Biochemist: A tryptophan on a loop sits at the edge of our site, beside a surface of strands. The target is a signal transduction histidine kinase from Nonomuraea, possibly just one domain, and the binder is a nanobody.

Target sequence: MRGGRSLAETLGEDLDEWSARTGITVETWALPDHDVPPRLADGIRRALREALANVERFSRPRVVSVAITVSPSGLRMTVADDGEGTGWELAGLRAVFAELGGRVSANHLPGQGTTLTGVVARAR

Starting nanobody: QVQLVESGGGLVQAGGSLRLSCAASGFTFPPDQGAWYRQAPGKEREWVAAILILMGSTKYADSVKGRFTISRDNAKNTVYLQMNSLKPEDTAVYYCYVFDVDEYWGQGTQVTVSA

Computed backbone of the complex, before any changes:
Amino acid sequence: MRGGRSLAETLGEDLDEWSARTGITVETWALPDHDVPPRLADGIRRALREALANVERFSRPRVVSVAITVSPSGLRMTVADDGEGTGWELAGLRAVFAELGGRVSANHLPGQGTTLTGVVARAR
Amino acid sequence: QVQLVESGGGLVQAGGSLRLSCAASGFTFPPDQGAWYRQAPGKEREWVAAILILMGSTKYADSVKGRFTISRDNAKNTVYLQMNSLKPEDTAVYYCYVFDVDEYWGQGTQVTVSA
């Protein structure tokens, strides 16, 4: 069991493993530059897994782009692909974001790709 | 309160150019995607162009590729559509679209291209 890994390193490894298994290229534009509370970190990992499952199952893209940032405004997760798929199943993603106190949705442009955006406002 | 205000439409001769602007305000999180849609009389609204804000990538409908360019000025919170080599078939109401977690639409701006 590996200890001492940052959230960014853990997410990067999750992305690398997924990319190797699926053959889909991952472009990582941003990952959190600091650690976050364990509940949020676990939620981010679960949300990413659910988003990538949707990409794999429904979009069949050549490339998926990922940005995950944490700022004073809160968490933002963006997953965008260049696939032609429609009909992403968002129930799992909505459940994860609801547990975190956030929201998620997807915008799909037929034949051009899907962009998923999730946000969690910073807790008081 | 989120607001999108389009401008830059008008009447132009075929072969001409127009630049549309969409000024955005009132967002809690910066928008994730900007886009333009258009709707001609008697037709369904159709997507024209999109830009992913953080990543900078752009996508275009086949009918406008090579003629239209979408861009963004972050300092002004504005998304642009540069429309070149306009054709009568480009005549439509053009709508700014912004996506963060919710969808937001502008009121639309008329573009008329005369033969």

How should I read the results?

Structural biologist: Every structure and binding outcome here is computed, not measured. Numbering runs sequentially along each chain, without an antibody scheme. Each mutant is compared with the parent sequence, the best design so far.

Biochemist: What about glutamate in place of Pro30, phenylalanine in place of Leu54 and tyrosine in place of Met55?

Structural biologist: Pro30's backbone hydrogen-bonds to target Arg76, Leu54 has no steady contact, and Met55 rests against target Trp29, Ser65 and neighbors. Predicted binding is greatly reduced. No reliable pose emerges, though two adjacent rings might crowd CDR2.

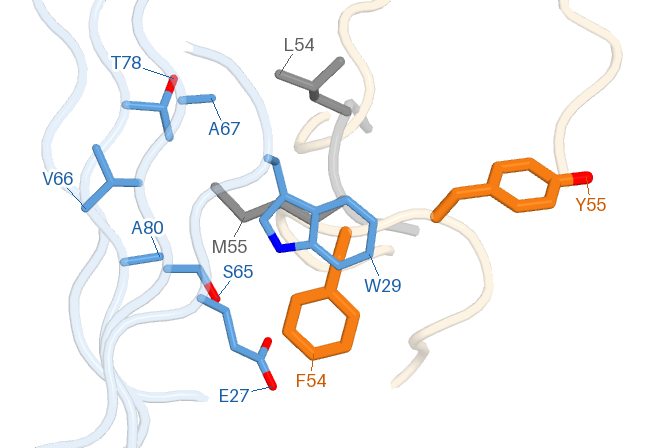
Tyrosine in place of Met55 and phenylalanine in place of Leu54 near Trp29 and Ser65, with old side chains gray, new ones orange and target residues blue. Dashes in these pictures mark polar contacts in a single prediction; only those that persist from model to model count as bonds in the text.

Biochemist: Tyrosine in place of Phe29, lysine in place of Asp32 and alanine in place of Phe99?

Structural biologist: Phe29 touches target Ser73, Val119 and Ala121. Asp32 forms a salt bridge with target Arg76, and Phe99 covers target Ser105 through Asn107. The mutant is predicted to bind far worse. Its placement is uncertain, but lysine could repel that arginine, and alanine removes a broad packing surface.

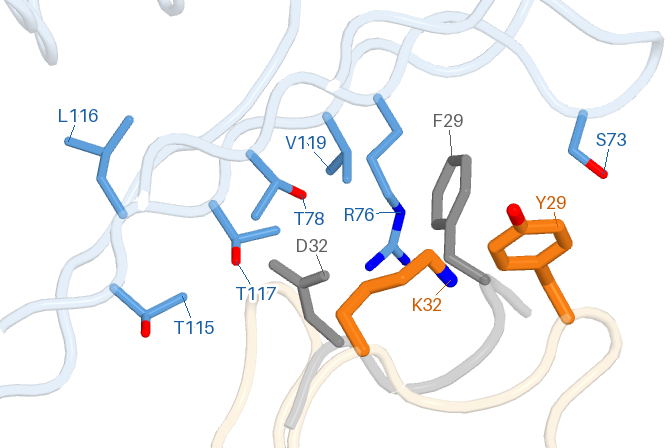
Tyrosine in place of Phe29 and lysine in place of Asp32, overlaid on the parent's pose near target Val119 and Arg76.

Biochemist: Histidine in place of Asp32, with tryptophan in place of Asp100?

Structural biologist: Asp32 also hydrogen-bonds to target Thr78 and Thr117, while Asp100 grazes target Arg76 and Thr117. The pair is predicted to be deleterious. The model finds no dependable pose; perhaps two rings overfill this shared patch.

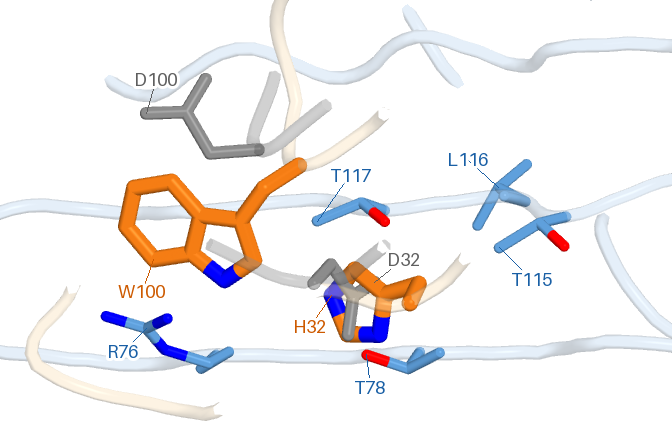
Histidine in place of Asp32 and tryptophan in place of Asp100, near target Arg76 and Thr117.

Biochemist: Leucine in place of Phe29 and proline in place of Ala50?

Structural biologist: Phe29 has its contacts around target Val119, and Ala50 brushes target Leu109. These changes are predicted to destabilize the complex severely. There is no trustworthy pose, but proline lacks a backbone amide hydrogen and may disrupt the nanobody's own strand.

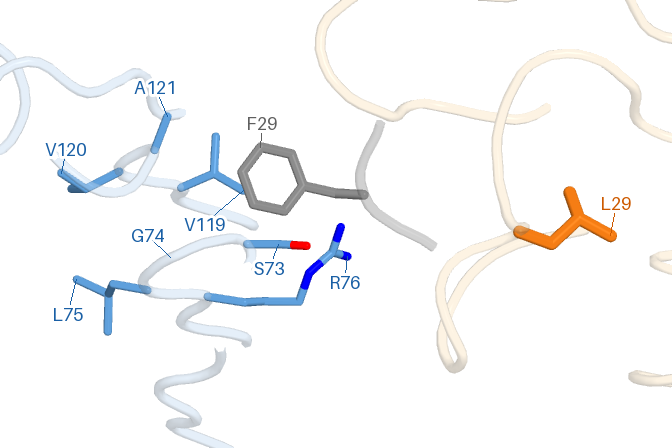
Leucine in place of Phe29, overlaid on the parent's pose near target Val119 and Ala121.

Biochemist: Tyrosine in place of Phe29, aspartate in place of Pro30 and leucine in place of Met55?

Structural biologist: The first two lie by target Val119 and Arg76, and Met55 spans target Trp29, Ser65 through Ala67, and Thr78. Predicted binding is reduced. Asp30 keeps the backbone bond, but Tyr29 loses target Ser73, and Leu55 retains only target Trp29 and Ser65. Packing thins elsewhere too, so the cost may be shared.

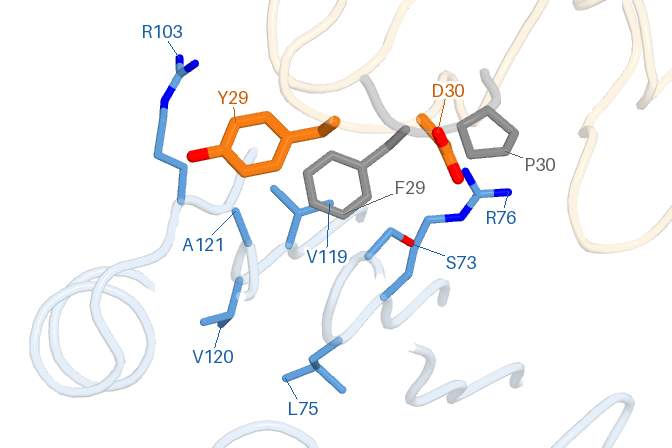
Tyrosine in place of Phe29 and aspartate in place of Pro30, near target Arg76 and Val119.

Biochemist: Valine in place of Phe99 and glutamate in place of Asp102?

Structural biologist: Phe99 lies along target Ser105 through Asn107, and Asp102 pairs with target Arg103. Predicted binding is essentially unchanged, and the parent stays. Glutamate keeps the salt bridge, while valine only skims target Asn107. New packing by binder Gln33 on target Leu109 and Thr115 may compensate.

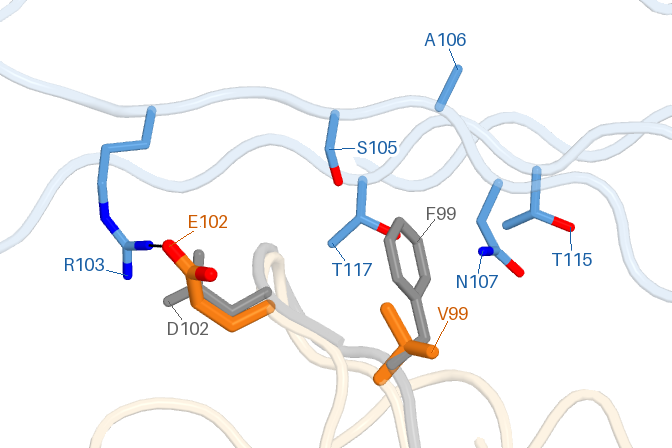
Valine in place of Phe99 and glutamate in place of Asp102, near target Asn107 and Arg103.

Biochemist: Asparagine in place of Tyr97 and aspartate in place of Val101?

Structural biologist: Tyr97 hydrogen-bonds to target Asn107. Val101 nestles against target Arg103, Val104 and Val119, its backbone bonding to target Ser105. The combination is predicted to be highly damaging. No convincing pose forms; burying a charge against valines would plausibly be costly.

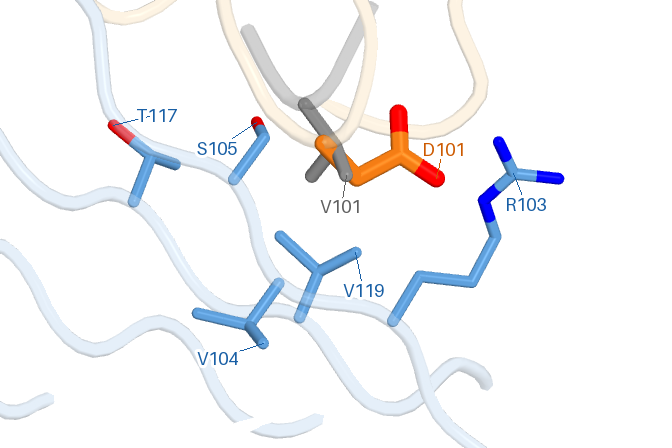
Aspartate in place of Val101, near target Arg103, Val104 and Val119.

Biochemist: Phenylalanine in place of Ala50, lysine in place of Leu52 and histidine in place of Phe99?

Structural biologist: Ala50 lightly touches target Leu109, Leu52 grazes target Ala80 and Thr115, and Phe99 covers the strand around target Ala106. This mutant is predicted to bind much worse. Without a credible pose, I cannot separate the added bulk, charge and polarity.

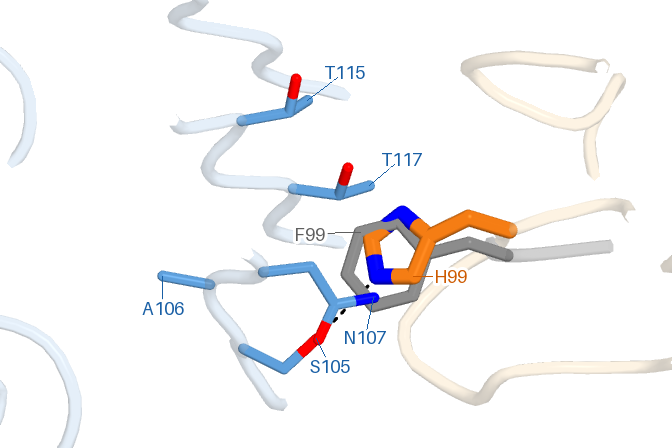
Histidine in place of Phe99, near target Ser105, Ala106 and Asn107.

Biochemist: Threonine in place of Pro30, serine in place of Asp32 and threonine in place of Asp100?

Structural biologist: All three meet target Arg76: Pro30 through its backbone, Asp32 through the salt bridge, Asp100 only faintly. Predicted binding is improved, and this becomes the parent. Thr30 keeps the backbone bond, binder Pro31 adds another, and Ser32 hydrogen-bonds to target Thr117, which Thr100 brushes. The salt bridge is evidently dispensable. Small hydroxyl groups may be cheaper to bury here than two carboxylates.

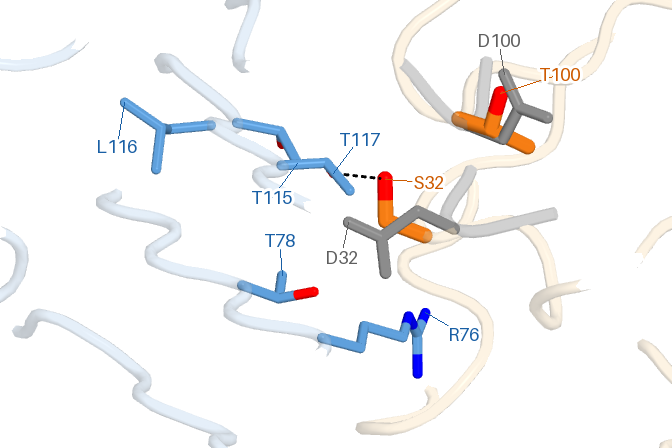
Serine in place of Asp32 and threonine in place of Asp100, near target Arg76 and Thr117.

Biochemist: Valine in place of Gln33 and arginine in place of Gly56?

Structural biologist: In this parent, Gln33 only skims target Asn107, Leu109 and Thr115, and Gly56 has no consistent partner. The pair is predicted to be beneficial and is carried forward. Val33 packs against target Asn107 and Thr115, while Arg56 lies on target Trp29. Binder Leu54 also engages that tryptophan, through packing and a backbone hydrogen bond. These gains probably outweigh the contacts lost by binder Phe29 and Pro31.

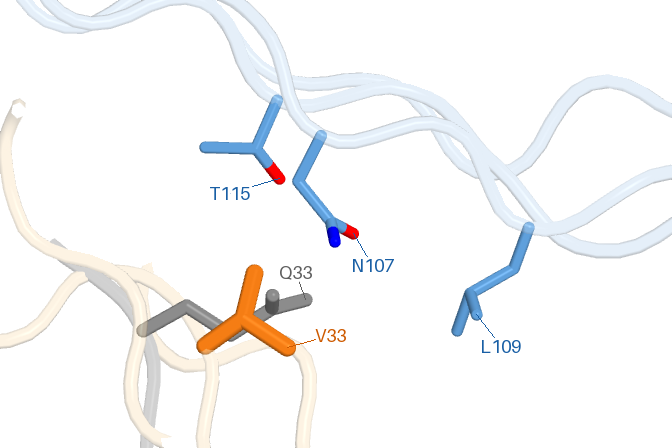
Valine in place of Gln33, near target Asn107, Leu109 and Thr115.

Biochemist: Valine in place of Thr30 and asparagine in place of Tyr97?

Structural biologist: Thr30's backbone bonds to target Arg76, and Tyr97 both packs against and bonds to target Asn107. The mutant is predicted to bind worse. Val30 keeps its bond, but Asn97 hardly reaches its partner, and binder Leu54 leaves target Trp29. Shortening residue 97 seems the likelier cause.

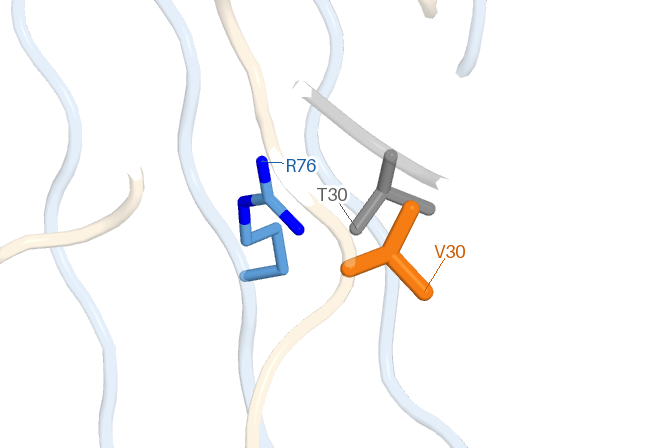
Valine in place of Thr30, beside target Arg76.

Biochemist: Tyrosine in place of Leu52 and leucine in place of Phe99?

Structural biologist: Leu52 grazes target Leu109 and Gln112, while Phe99 now spans target Ser105 through Asn107, Thr115 and Thr117. Predicted binding is sharply reduced. Tyr52 gains packing and a hydrogen bond to target Gln112, but Leu99 keeps only target Asn107 and Thr115, and binder Leu54 loses its bond to target Trp29. A local gain may come at the expense of the wider fit.

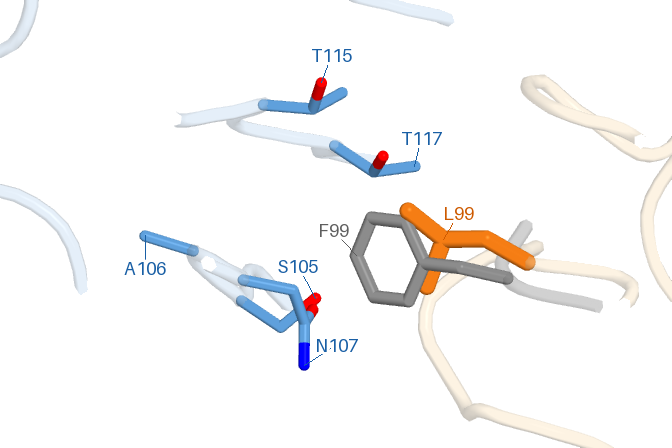
Leucine in place of Phe99, near target Asn107 and Thr115.

Biochemist: Tyrosine in place of Phe29 and proline in place of Thr30?

Structural biologist: Phe29 by now has no stable contact, and Thr30 has its backbone bond to target Arg76. The changes are predicted to be advantageous, giving a new parent. Tyr29 rests on target Val119, and the restored Pro30 packs against that arginine. Renewed packing and a stiffer CDR1 may both help.

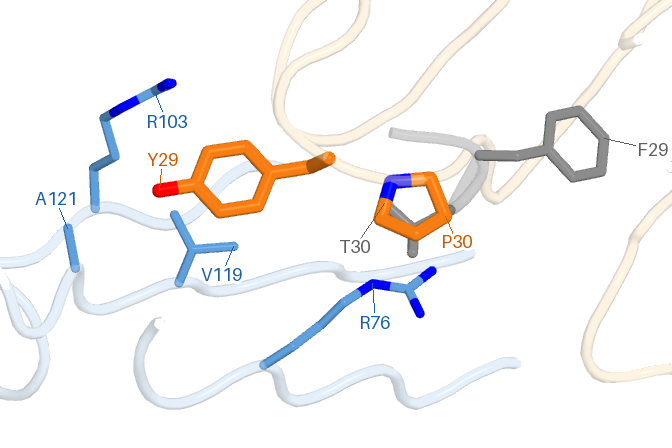
Tyrosine in place of Phe29 and proline in place of Thr30 near target Val119 and Arg76, with the old binder overlaid on the new pose.

Biochemist: Tyrosine in place of Arg56 and glutamate in place of Phe99?

Structural biologist: Arg56 lies on target Trp29, and Phe99 covers target Ser105 through Asn107 and Thr115. Together the changes are predicted to destabilize the complex greatly. Tyr56 finds no lasting partner, and Glu99 contacts only target Asn107, albeit with a hydrogen bond. Weakening two separate patches probably explains it.

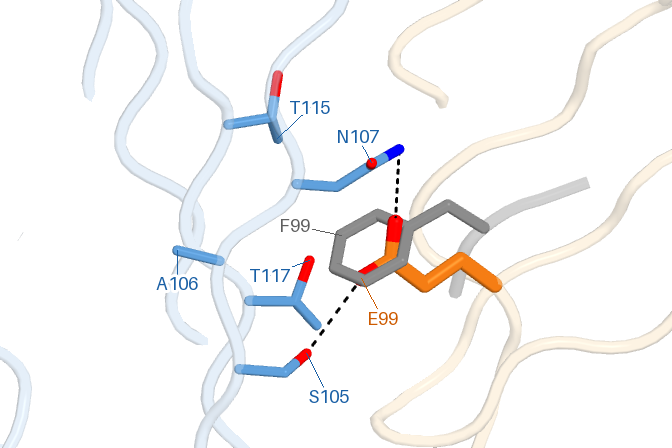
Glutamate in place of Phe99, near target Ser105 and Asn107.

Biochemist: Valine in place of Leu52 and leucine in place of Met55?

Structural biologist: Leu52 brushes target Gln112 and Thr115. Met55 now sits against target Val63, Ser65 and Ala80 through Asp82. The pair is predicted to be neutral, so the parent stays. Val52 remains peripheral, and Leu55 keeps target Ala80 through Asp82, which apparently suffices.

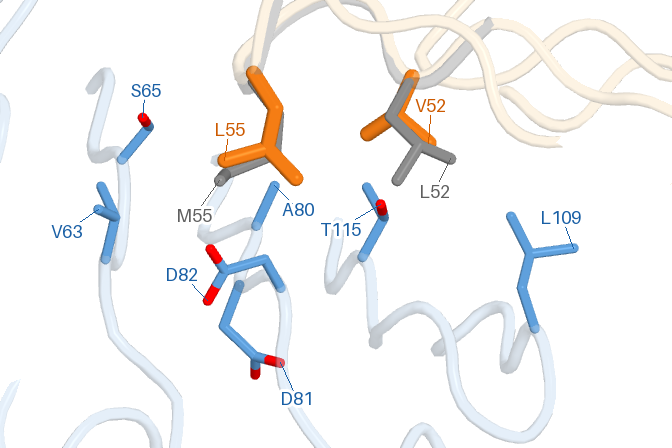
Leucine in place of Met55 and valine in place of Leu52, near target Ala80, Asp82 and Thr115.

Biochemist: Leucine in place of Ser32, aspartate in place of Met55 and methionine in place of Phe99?

Structural biologist: Ser32 hydrogen-bonds to target Arg76 and Thr117, Met55 borders target Asp81 and Asp82, and Phe99 lies over target Asn107. The mutant is predicted to bind far worse. Its pose is unresolved, but leucine cannot make serine's side-chain bonds, and aspartate would face like charges.

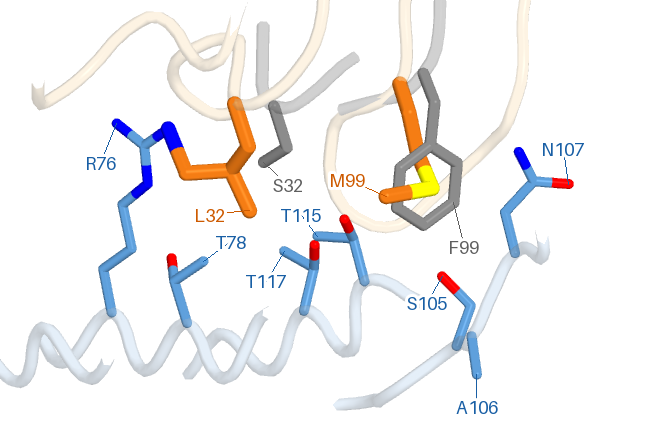
Methionine in place of Phe99 and leucine in place of Ser32, near target Asn107, Arg76 and Thr117.

Biochemist: Asparagine in place of Tyr97, tyrosine in place of Phe99 and glutamate in place of Asp102?

Structural biologist: Tyr97 bonds to target Asn107, Phe99 packs alongside, and Asp102 pairs with target Arg103. The set is predicted to be strongly deleterious. Glu102 keeps the salt bridge and Tyr99 adds hydrogen bonds to target Ser105, but Asn97 loses contact. Every mutant carrying Asn97 fares poorly, making it a suspect, though it never appears alone.

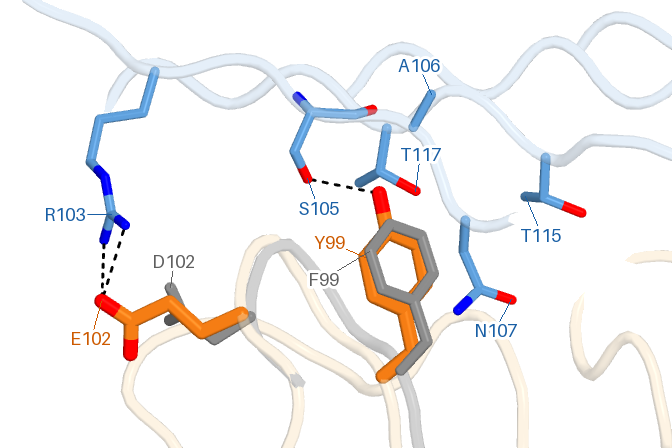
Tyrosine in place of Phe99 and glutamate in place of Asp102, near target Ser105 and Arg103.

Biochemist: Arginine in place of Tyr29 and proline in place of Ala50?

Structural biologist: Tyr29 rests on target Val119, and Ala50 just reaches target Leu109. Predicted binding is greatly reduced. Arg29 keeps the valine contact but approaches target Arg103, and Pro50 has no steady partner. The pose shifts, pulling binder Leu54 off target Trp29. Charge repulsion or a distorted strand could be responsible.

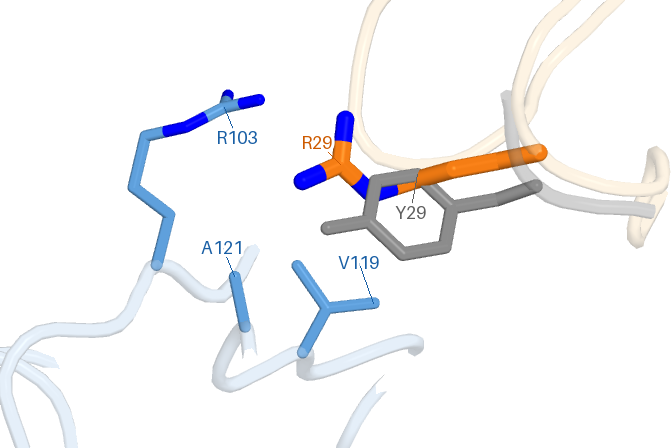
Arginine in place of Tyr29, near target Arg103 and Val119.

Biochemist: Serine in place of Pro30 and leucine in place of Met55?

Structural biologist: Pro30 leans on target Arg76, and Met55 reaches from target Val63 to Asp82. The pair is predicted to be tolerated, without gain, and the parent stays. Ser30 trades packing for a backbone bond, while Leu55 again holds target Ala80 through Asp82. Both positions seem to allow some latitude.

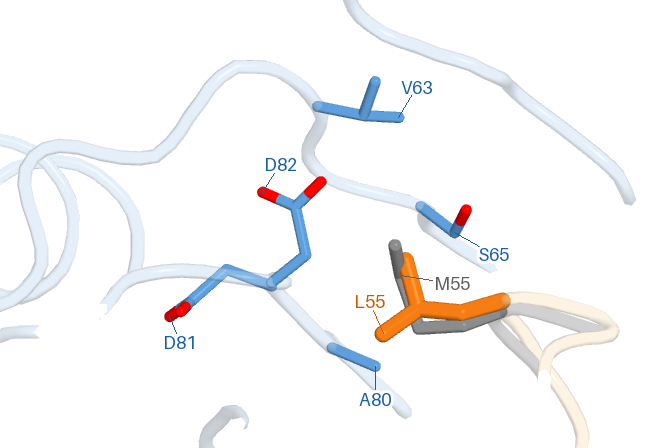
Leucine in place of Met55, near target Ala80, Asp81 and Asp82.

Biochemist: Which design is best overall?

Structural biologist: The one carrying Tyr29, Ser32, Val33, Arg56 and Thr100, with Pro30 restored. It is predicted to bind far better than the start, with a confidently modeled interface.

Final nanobody: QVQLVESGGGLVQAGGSLRLSCAASGFTYPPSVGAWYRQAPGKEREWVAAILILMRSTKYADSVKGRFTISRDNAKNTVYLQMNSLKPEDTAVYYCYVFTVDEYWGQGTQVTVSA

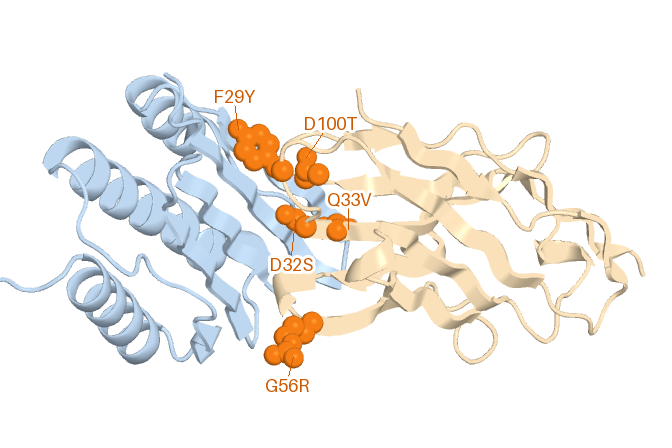
The final complex, with the target pale blue, the binder pale orange and side chains that differ from the start as orange spheres.

Biochemist: So what does this target want from a binder?

Structural biologist: The predictions favor broad packing across its strands, edged by polar contacts. In CDR3, that means Tyr97 reaching target Asn107, preferably phenylalanine at 99, hydrophobic Val101 against target Val104 and Val119, and an acid at 102 for target Arg103. Backbone bonds from Thr100 and Val101 engage target Thr117 and Ser105.

In CDR1, they favor Tyr29 on target Val119, small polar Ser32 by target Arg76 and Thr117, and compact Val33 against target Asn107 and Thr115. In CDR2, Leu54 and Arg56 hold target Trp29, with methionine or leucine at 55. Framework Trp47 covers target Leu109 and Gln112.

They disfavor proline at binder position 50, bulk at 32, asparagine at 97, arginine at 29, and acids at 55, 99 or 101. Since these changes all come in combinations, each warning remains an inference.